Researcher: The target is a HEPN domain-containing protein: MRTRDVDIHKAVDYLKRAEECKNAMYRSCDEREWNASVINAVHCAIAAADAFCIWKLGIRHAGERHEDAVRLFSQTAPEDDSIRKASKHLMELLNIKSESEYGENLMKEKNAILATKHAERLFDFVQNKILK

The starting nanobody, numbered sequentially along its chain, is: QVQLVESGGGLVRTGGSLRLSCAASGSISDDYVVKWYRQAPGLQREWIATIGVTGLKNYASSVEGRFTGSRENEETVYLYLNNLEPEDTAVYYCEVFDVETLKHYWGQGTQVTVSS

Folding the sequences together gives this model.
């Protein structure tokens, strides 16, 4: 798969990007802007996953395939059972991303609530591992 | 499966230098990440260096400026240990992450002992 070397101390910068997306996700949800909330949840998840890959491996996913991004993330710490749950949160959000960007229908409140839960859980997992 | 073999450890006096190597006994993809660790008796394993796919290097603060990682070819990587101190006494391990197969490989370690 395609990857990019990233200086490990940059992991906190990617985590900051994830946090900014998380805050935008909440503001969009509060304003009942469901599509924007889902988009920001997905961006939060991608930035958080990149932060963790950089922290653990010094690389991030740089390809076009979301499946490869999930596979890379899940293999950063294969012995840690908690990565399995975090990988499922990432996978769910990337599936939602396809619907939100290319689907014919607008996102609804239930989509935004579900995306928010996945993004929060993935972000919290990553933040806890990086910042302890 | 692929086995990693570390070598180049030994006994050295304070201020001395060693070159550790990590060699694969099998086929690894062209794209891989190398990580170096060490473990002193009774302590947890400590990360000390990462060499990325394109050769970008990262070091723990405890060894930065004294240790240098390098990639000499597709099969062998090195860790140069300079200005060694007794606190550097440990078993040193390499880990390889193969970016194509998504597999982690570990060596058995090589002992470094630094005497005063």
């Amino acid at each position: 798969m395609r990857t990019r070397d990233v200086d490990i101390h940059k992991a906190v910068d990617y985590l900051k990007r994830a946090e900014e997306c998380k805050n935008a996700m909440y503001r969009s949800c509060d304003e009942r802007e469901w599509n924007a909330s889902v988009i920001n949840a997905v961006h939060c998840a991608i930035a958080a996953a990149d932060a963790f890959c950089i922290w653990k491996l010094g690389i991030r996913h740089a390809g076009e395939r979301h499946e490869d991004a999930v596979r890379l993330f899940s293999q950063t710490a294969p012995e840690d059972d908690s990565i399995r749950k975090a990988s499922k949160h990432l996978m769910e959000l990337l599936n939602i991303k396809s619907e939100s960007e290319y689907g014919e229908n607008l996102m609804k409140e239930k989509n935004a609530i579900l995306a928010t839960k996945h993004a929060e859980r993935l972000f919290d997992f990553v933040q806890n591992k990086i910042l302890k | 499966q692929v086995q990693l073999v570390e070598s180049g450890g030994g006994l050295v006096r304070t201020g001395g230098s060693l070159r550790l190597s990590c060699a694969a006994s099998g086929s690894i993809s062209d794209d891989y990440v190398v990580k170096w660790y060490r473990q002193a008796p009774g302590l947890q394993r400590e990360w000390i260096a990462t060499i990325g796919v394109t050769g970008l290097k990262n070091y723990a603060s405890s060894v930065e400026g004294r240790f240098t990682g390098s990639r000499e070819n597709e099969e062998t990587v090195y860790l140069y240990l300079n200005n060694l101190e007794p606190e550097d006494t440990a078993v040193y391990y390499c880990e390889v992450f193969d970016v194509e197969t998504l597999k982690h490989y570990w060596g058995q370690g090589t002992q470094v002992t630094v005497s005063s």

Modeller: Every structure and binding verdict here comes from a prediction of the interface, not a measurement.

Researcher: What happens with F97->W and L102->Y, both in the binder's CDR3?

Modeller: Predicted binding is far weaker. In the starting design, F97 rests against target L57, L72 and Q75, and L102 against target M1, R71 and Q75. Both replacements are larger and may not fit, but the variant has no reliable pose, and neither substitution can be blamed alone.

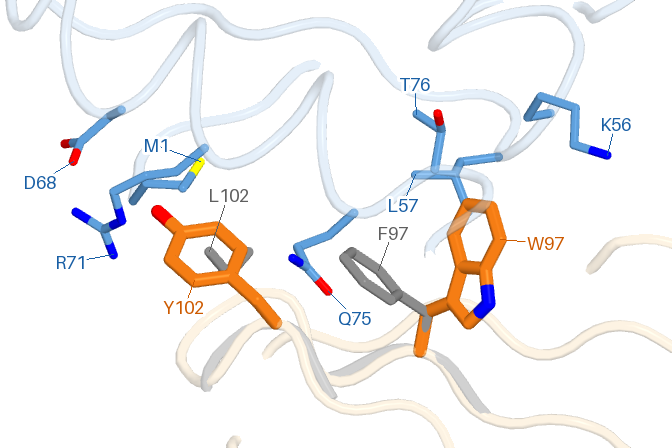
F97->W and L102->Y are overlaid on the earlier pose, with old side chains gray, new ones orange and target residues, including M1, L57, R71 and Q75, blue. Each close-up shows one of several predicted models, with close polar atoms joined by dashes; the text goes by what most predictions agree on, which may be fewer bonds.

Researcher: And D31->N, in CDR1?

Modeller: This variant is a better predicted binder and becomes the working design. The substitution removes a negative charge, though neither residue holds a steady contact with the target. Elsewhere, binder G55 and L56 gain backbone hydrogen bonds to target D5, so the benefit may be indirect.

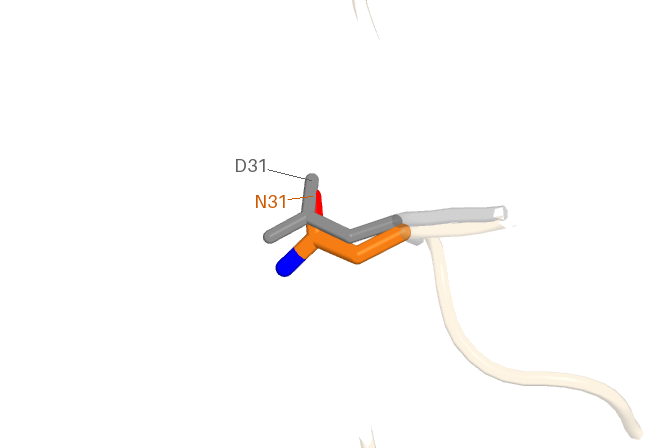
D31->N is shown with no target residue close enough to draw.

Researcher: What about V53->P with T54->S, in CDR2?

Modeller: Predicted binding is stronger, and both are carried forward. V53 made a backbone hydrogen bond to target D5, whereas proline lies against the hydrophobic target I59. S54 keeps threonine's backbone bond to D5 but trades the side-chain bond for packing. Binder N31 also gains a hydrogen bond to the backbone of target M1, and binder L102 reaches target L72. Proline may usefully stiffen the loop, though its effect cannot be separated from serine's.

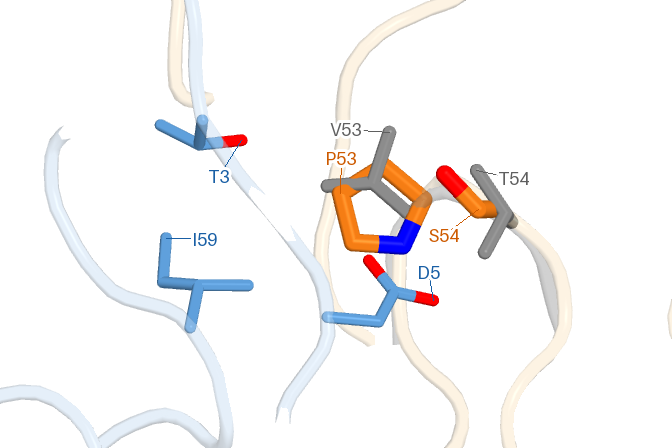
V53->P and T54->S appear beside target T3, D5 and I59.

Researcher: How does K57->P, in the same loop, fare?

Modeller: Predicted binding is essentially unchanged, so the working design keeps lysine. Neither residue engages the target consistently, which may be why losing the charge and restricting the backbone matter so little.

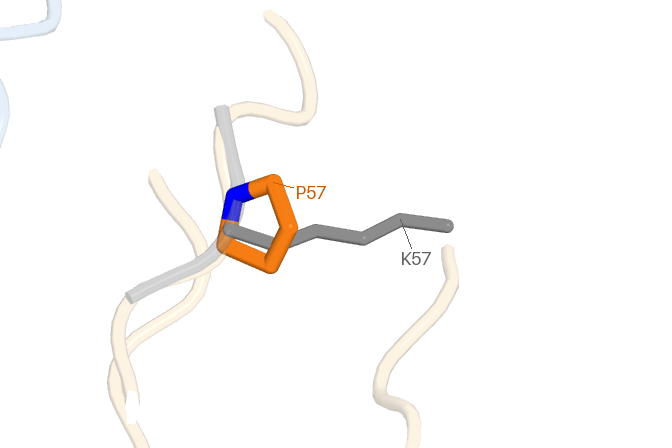
K57->P is shown with no target residue within drawing range.

Researcher: What does L102->N do in CDR3?

Modeller: The variant is expected to be a much weaker binder. Leucine touches target M1, R71, L72 and Q75. Asparagine stays against R71 and hydrogen-bonds to target D68 and the M1 backbone, but loses L72 and Q75, and the pose shifts. Binder N31 moves from target M1 to T3, binder V33 from target I59 to L57, and binder K35 from the backbone of target K56 to Q75. The new polar bonds apparently cannot replace leucine's nonpolar packing.

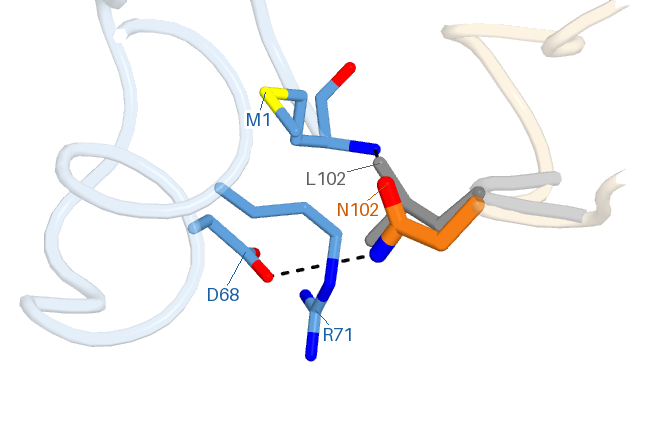
L102->N is shown near target M1, D68 and R71, with the old binder overlaid on the new pose.

Researcher: And V34->M, in CDR1?

Modeller: It is about as good a predicted binder as the working design and is not adopted. Neither valine nor the longer methionine makes a lasting target contact. Binder L102 loses touch with target L72, at no evident cost.

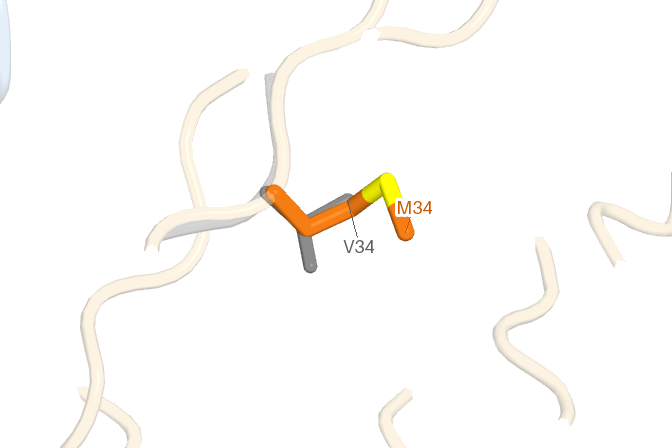
V34->M appears with no target residue near enough to include.

Researcher: What comes of N58->T, in CDR2?

Modeller: That gives a poorer predicted binder. Both residues sit against target D7 and I8, but threonine lacks asparagine's hydrogen bond to the I8 backbone. It has a hydroxyl, so perhaps its branched shape keeps that group from pointing the right way.

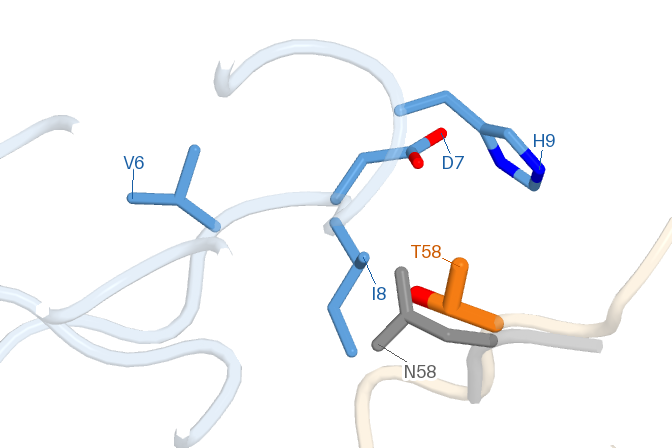
N58->T is shown alongside target V6, D7, I8 and H9.

Researcher: Suppose D30->S in CDR1 comes with K57->P and N58->S in CDR2.

Modeller: This variant is expected to be a stronger binder, and all three substitutions enter the working design. S58 retains the packing against target I8 and the bond to its backbone, and now hydrogen-bonds to target D7, while binder L56 loses its contact with D7. Binder positions 30 and 57 have no stable target contact before or after. A small hydroxyl side chain suits a carboxylate partner, making S58 a plausible contributor. Still, although K57->P alone is neutral, nothing isolates either serine.

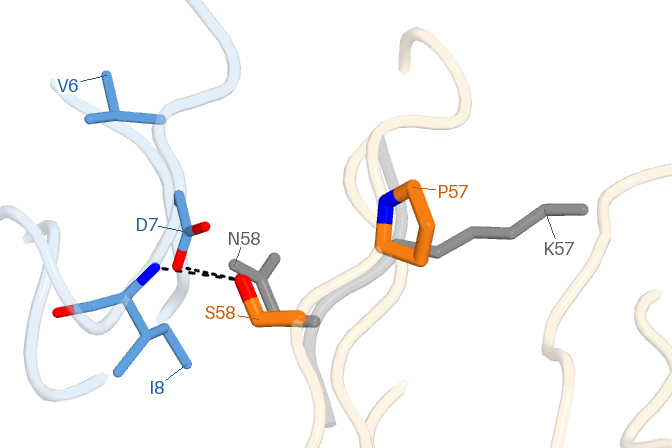
N58->S and K57->P are shown with target V6, D7 and I8.

Researcher: What about S58->M in CDR2 with F97->M in CDR3?

Modeller: Predicted binding becomes much weaker, and no dependable pose emerges. Methionine has no hydroxyl to reproduce serine's bonds to target D7 and I8. At position 97, it replaces a flat ring against target L57, L72 and Q75 with a flexible chain. Either loss could be responsible.

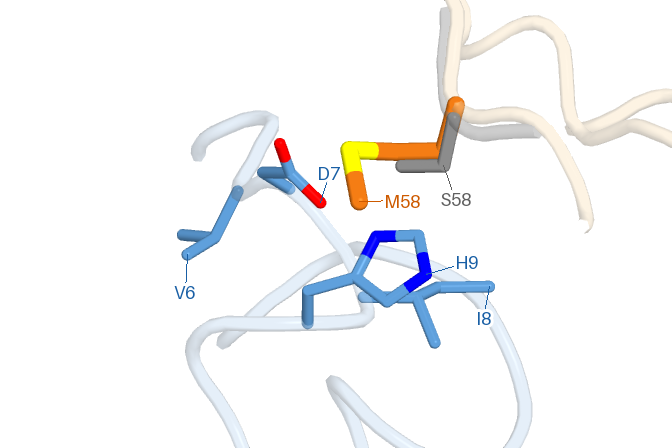
S58->M is superimposed on the earlier pose beside target V6, D7, I8 and H9.

Researcher: And T50->S in CDR2, with F97->P and L102->V in CDR3?

Modeller: Together they make a far poorer predicted binder. In the working design, T50 touches target I8, while F97 and L102 share target L72 and Q75. All three replacements are smaller and probably leave gaps, and proline may distort CDR3. That remains inference, since the variant cannot be placed with confidence.

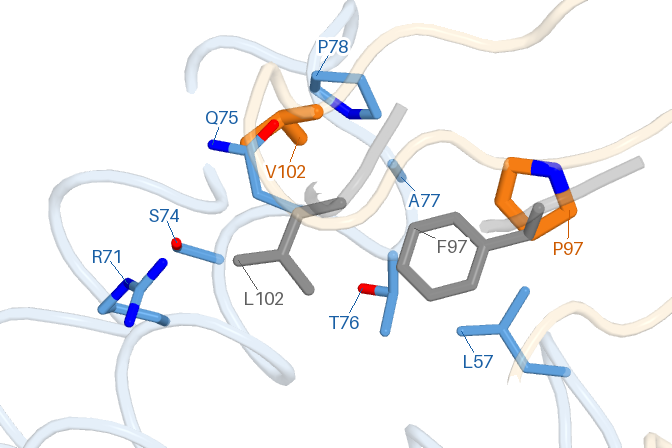
L102->V and F97->P are overlaid on the earlier pose near target L57, R71, Q75 and P78.

Researcher: How about V33->F, P53->H and F97->L, one in each CDR?

Modeller: The result is expected to be a far weaker binder. Binder V33 and P53 both lean on target I59, where bulky rings may crowd each other. Leucine at 97 stays hydrophobic but offers less surface to target L57 and L72. Without a trustworthy pose, the contacts cannot settle which matters.

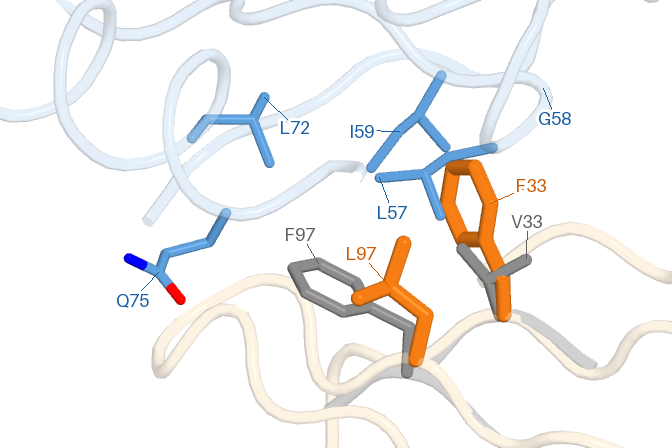
V33->F and F97->L are placed on the earlier pose with target L57, I59, L72 and Q75.

Researcher: What follows from P53->N and L56->Y in CDR2, plus F97->Q in CDR3?

Modeller: Predicted binding is much weaker. N53 gives up target I59 for hydrogen bonds to target T3 and D5. Y56 keeps its hold on D5 and bonds to target D7, but loses target V6. Q97 still touches target L57 and bonds to the Q75 backbone, but no longer packs against L72 or Q75. Binder S54 also loses its packing with D5, binder S58 its bond to D7, and binder V99 its contact with target M1. Exchanging nonpolar packing for hydrogen bonds again seems a poor trade, perhaps because polar groups must shed water to form them.

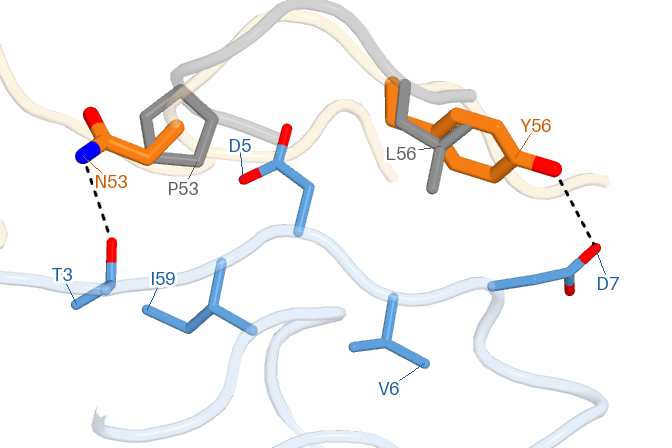
L56->Y and P53->N appear with target T3, D5, V6, D7 and I59.

Researcher: And P53->T and S58->N in CDR2, with H104->F in CDR3?

Modeller: This is a much poorer predicted binder. T53 hydrogen-bonds to target D5 but leaves I59, and N58 holds target I8 without serine's bond to D7. F104 keeps histidine's contact with target P78 and adds target L57, but its ring cannot make the hydrogen bond to the Q75 backbone. Binder S54 swaps packing for another bond to D5, binder W47 loses target I8, and binder Y59 loses its backbone bond to target H9. The cost may be spread over several of these changes.

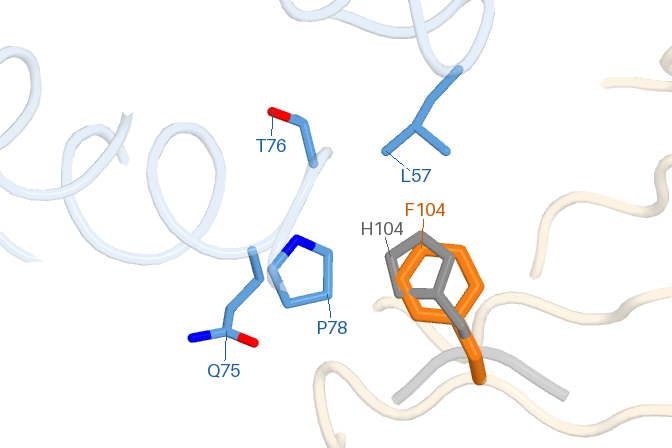
H104->F is shown among target L57, Q75, T76 and P78.

Researcher: What does V33->E do in CDR1?

Modeller: It makes predicted binding far weaker, with no credible pose. Valine lies against target I59, so the likely problem is a longer, charged side chain meeting a hydrophobic surface.

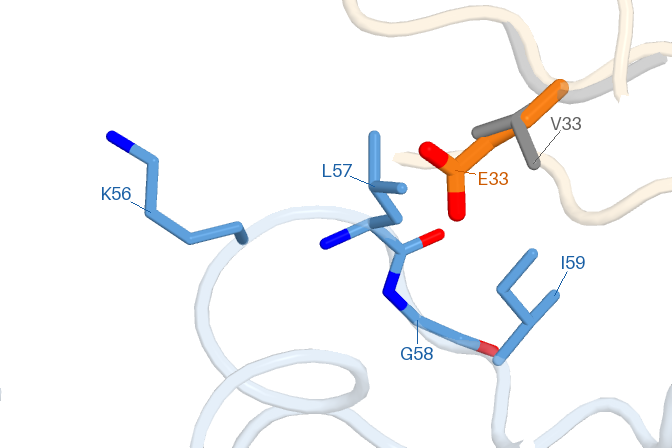
V33->E is overlaid on the earlier pose beside target K56, L57, G58 and I59.

Researcher: And V99->W, in CDR3?

Modeller: That variant is expected to be a much weaker binder. Valine touches target M1, and tryptophan, though also hydrophobic, is probably too large for the space. Its pose is too uncertain to assign new contacts.

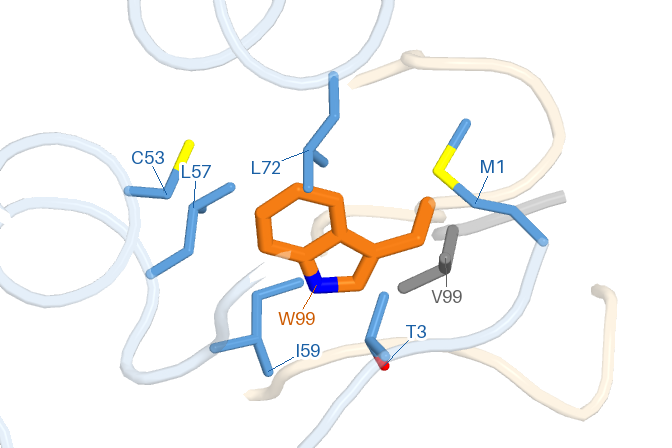
V99->W is superimposed on the earlier pose near target M1, T3, L57, I59 and L72.

Researcher: Which design comes out best overall?

Modeller: The working design with D30->S, D31->N, V53->P, T54->S, K57->P and N58->S. It is a far better predicted binder than the start and has a confidently modelled interface. Its sequence is: QVQLVESGGGLVRTGGSLRLSCAASGSISSNYVVKWYRQAPGLQREWIATIGPSGLPSYASSVEGRFTGSRENEETVYLYLNNLEPEDTAVYYCEVFDVETLKHYWGQGTQVTVSS

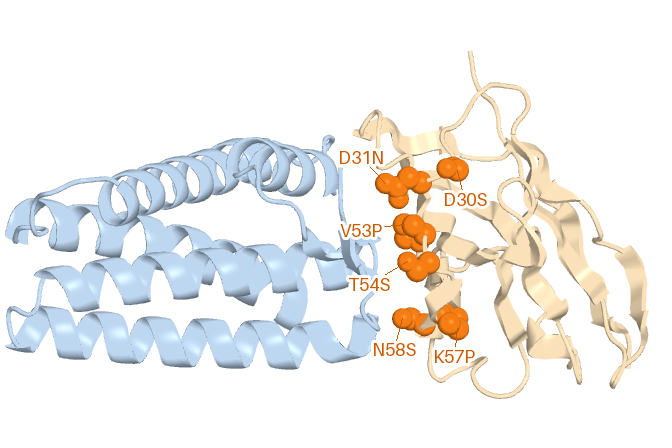
The final complex shows the target in pale blue, the binder in pale orange and side chains that differ from the start as orange spheres.

Researcher: What does this target want from a binder?

Modeller: The predictions favor hydrogen bonding along target D5 to H9. The backbone of binder residues 54 to 56 meets D5, and a small polar residue at 58 reaches the I8 backbone, with serine also bonding to D7. Binder W47 and T50 cover I8.

Elsewhere they favor closely fitted nonpolar side chains: V33 and P53 on target I59, F97 on target L57 and L72, V99 on target M1, and L102 across target M1, R71 and Q75. Around these, polar binder residues N31, K35, E100 and H104 bond to the target's backbone.

They disfavor glutamate at 33, threonine at 58, tryptophan at 99 and asparagine at 102. F97 looks worth keeping, although every replacement comes with other substitutions. In general, they argue against giving up hydrophobic packing merely to add hydrogen bonds.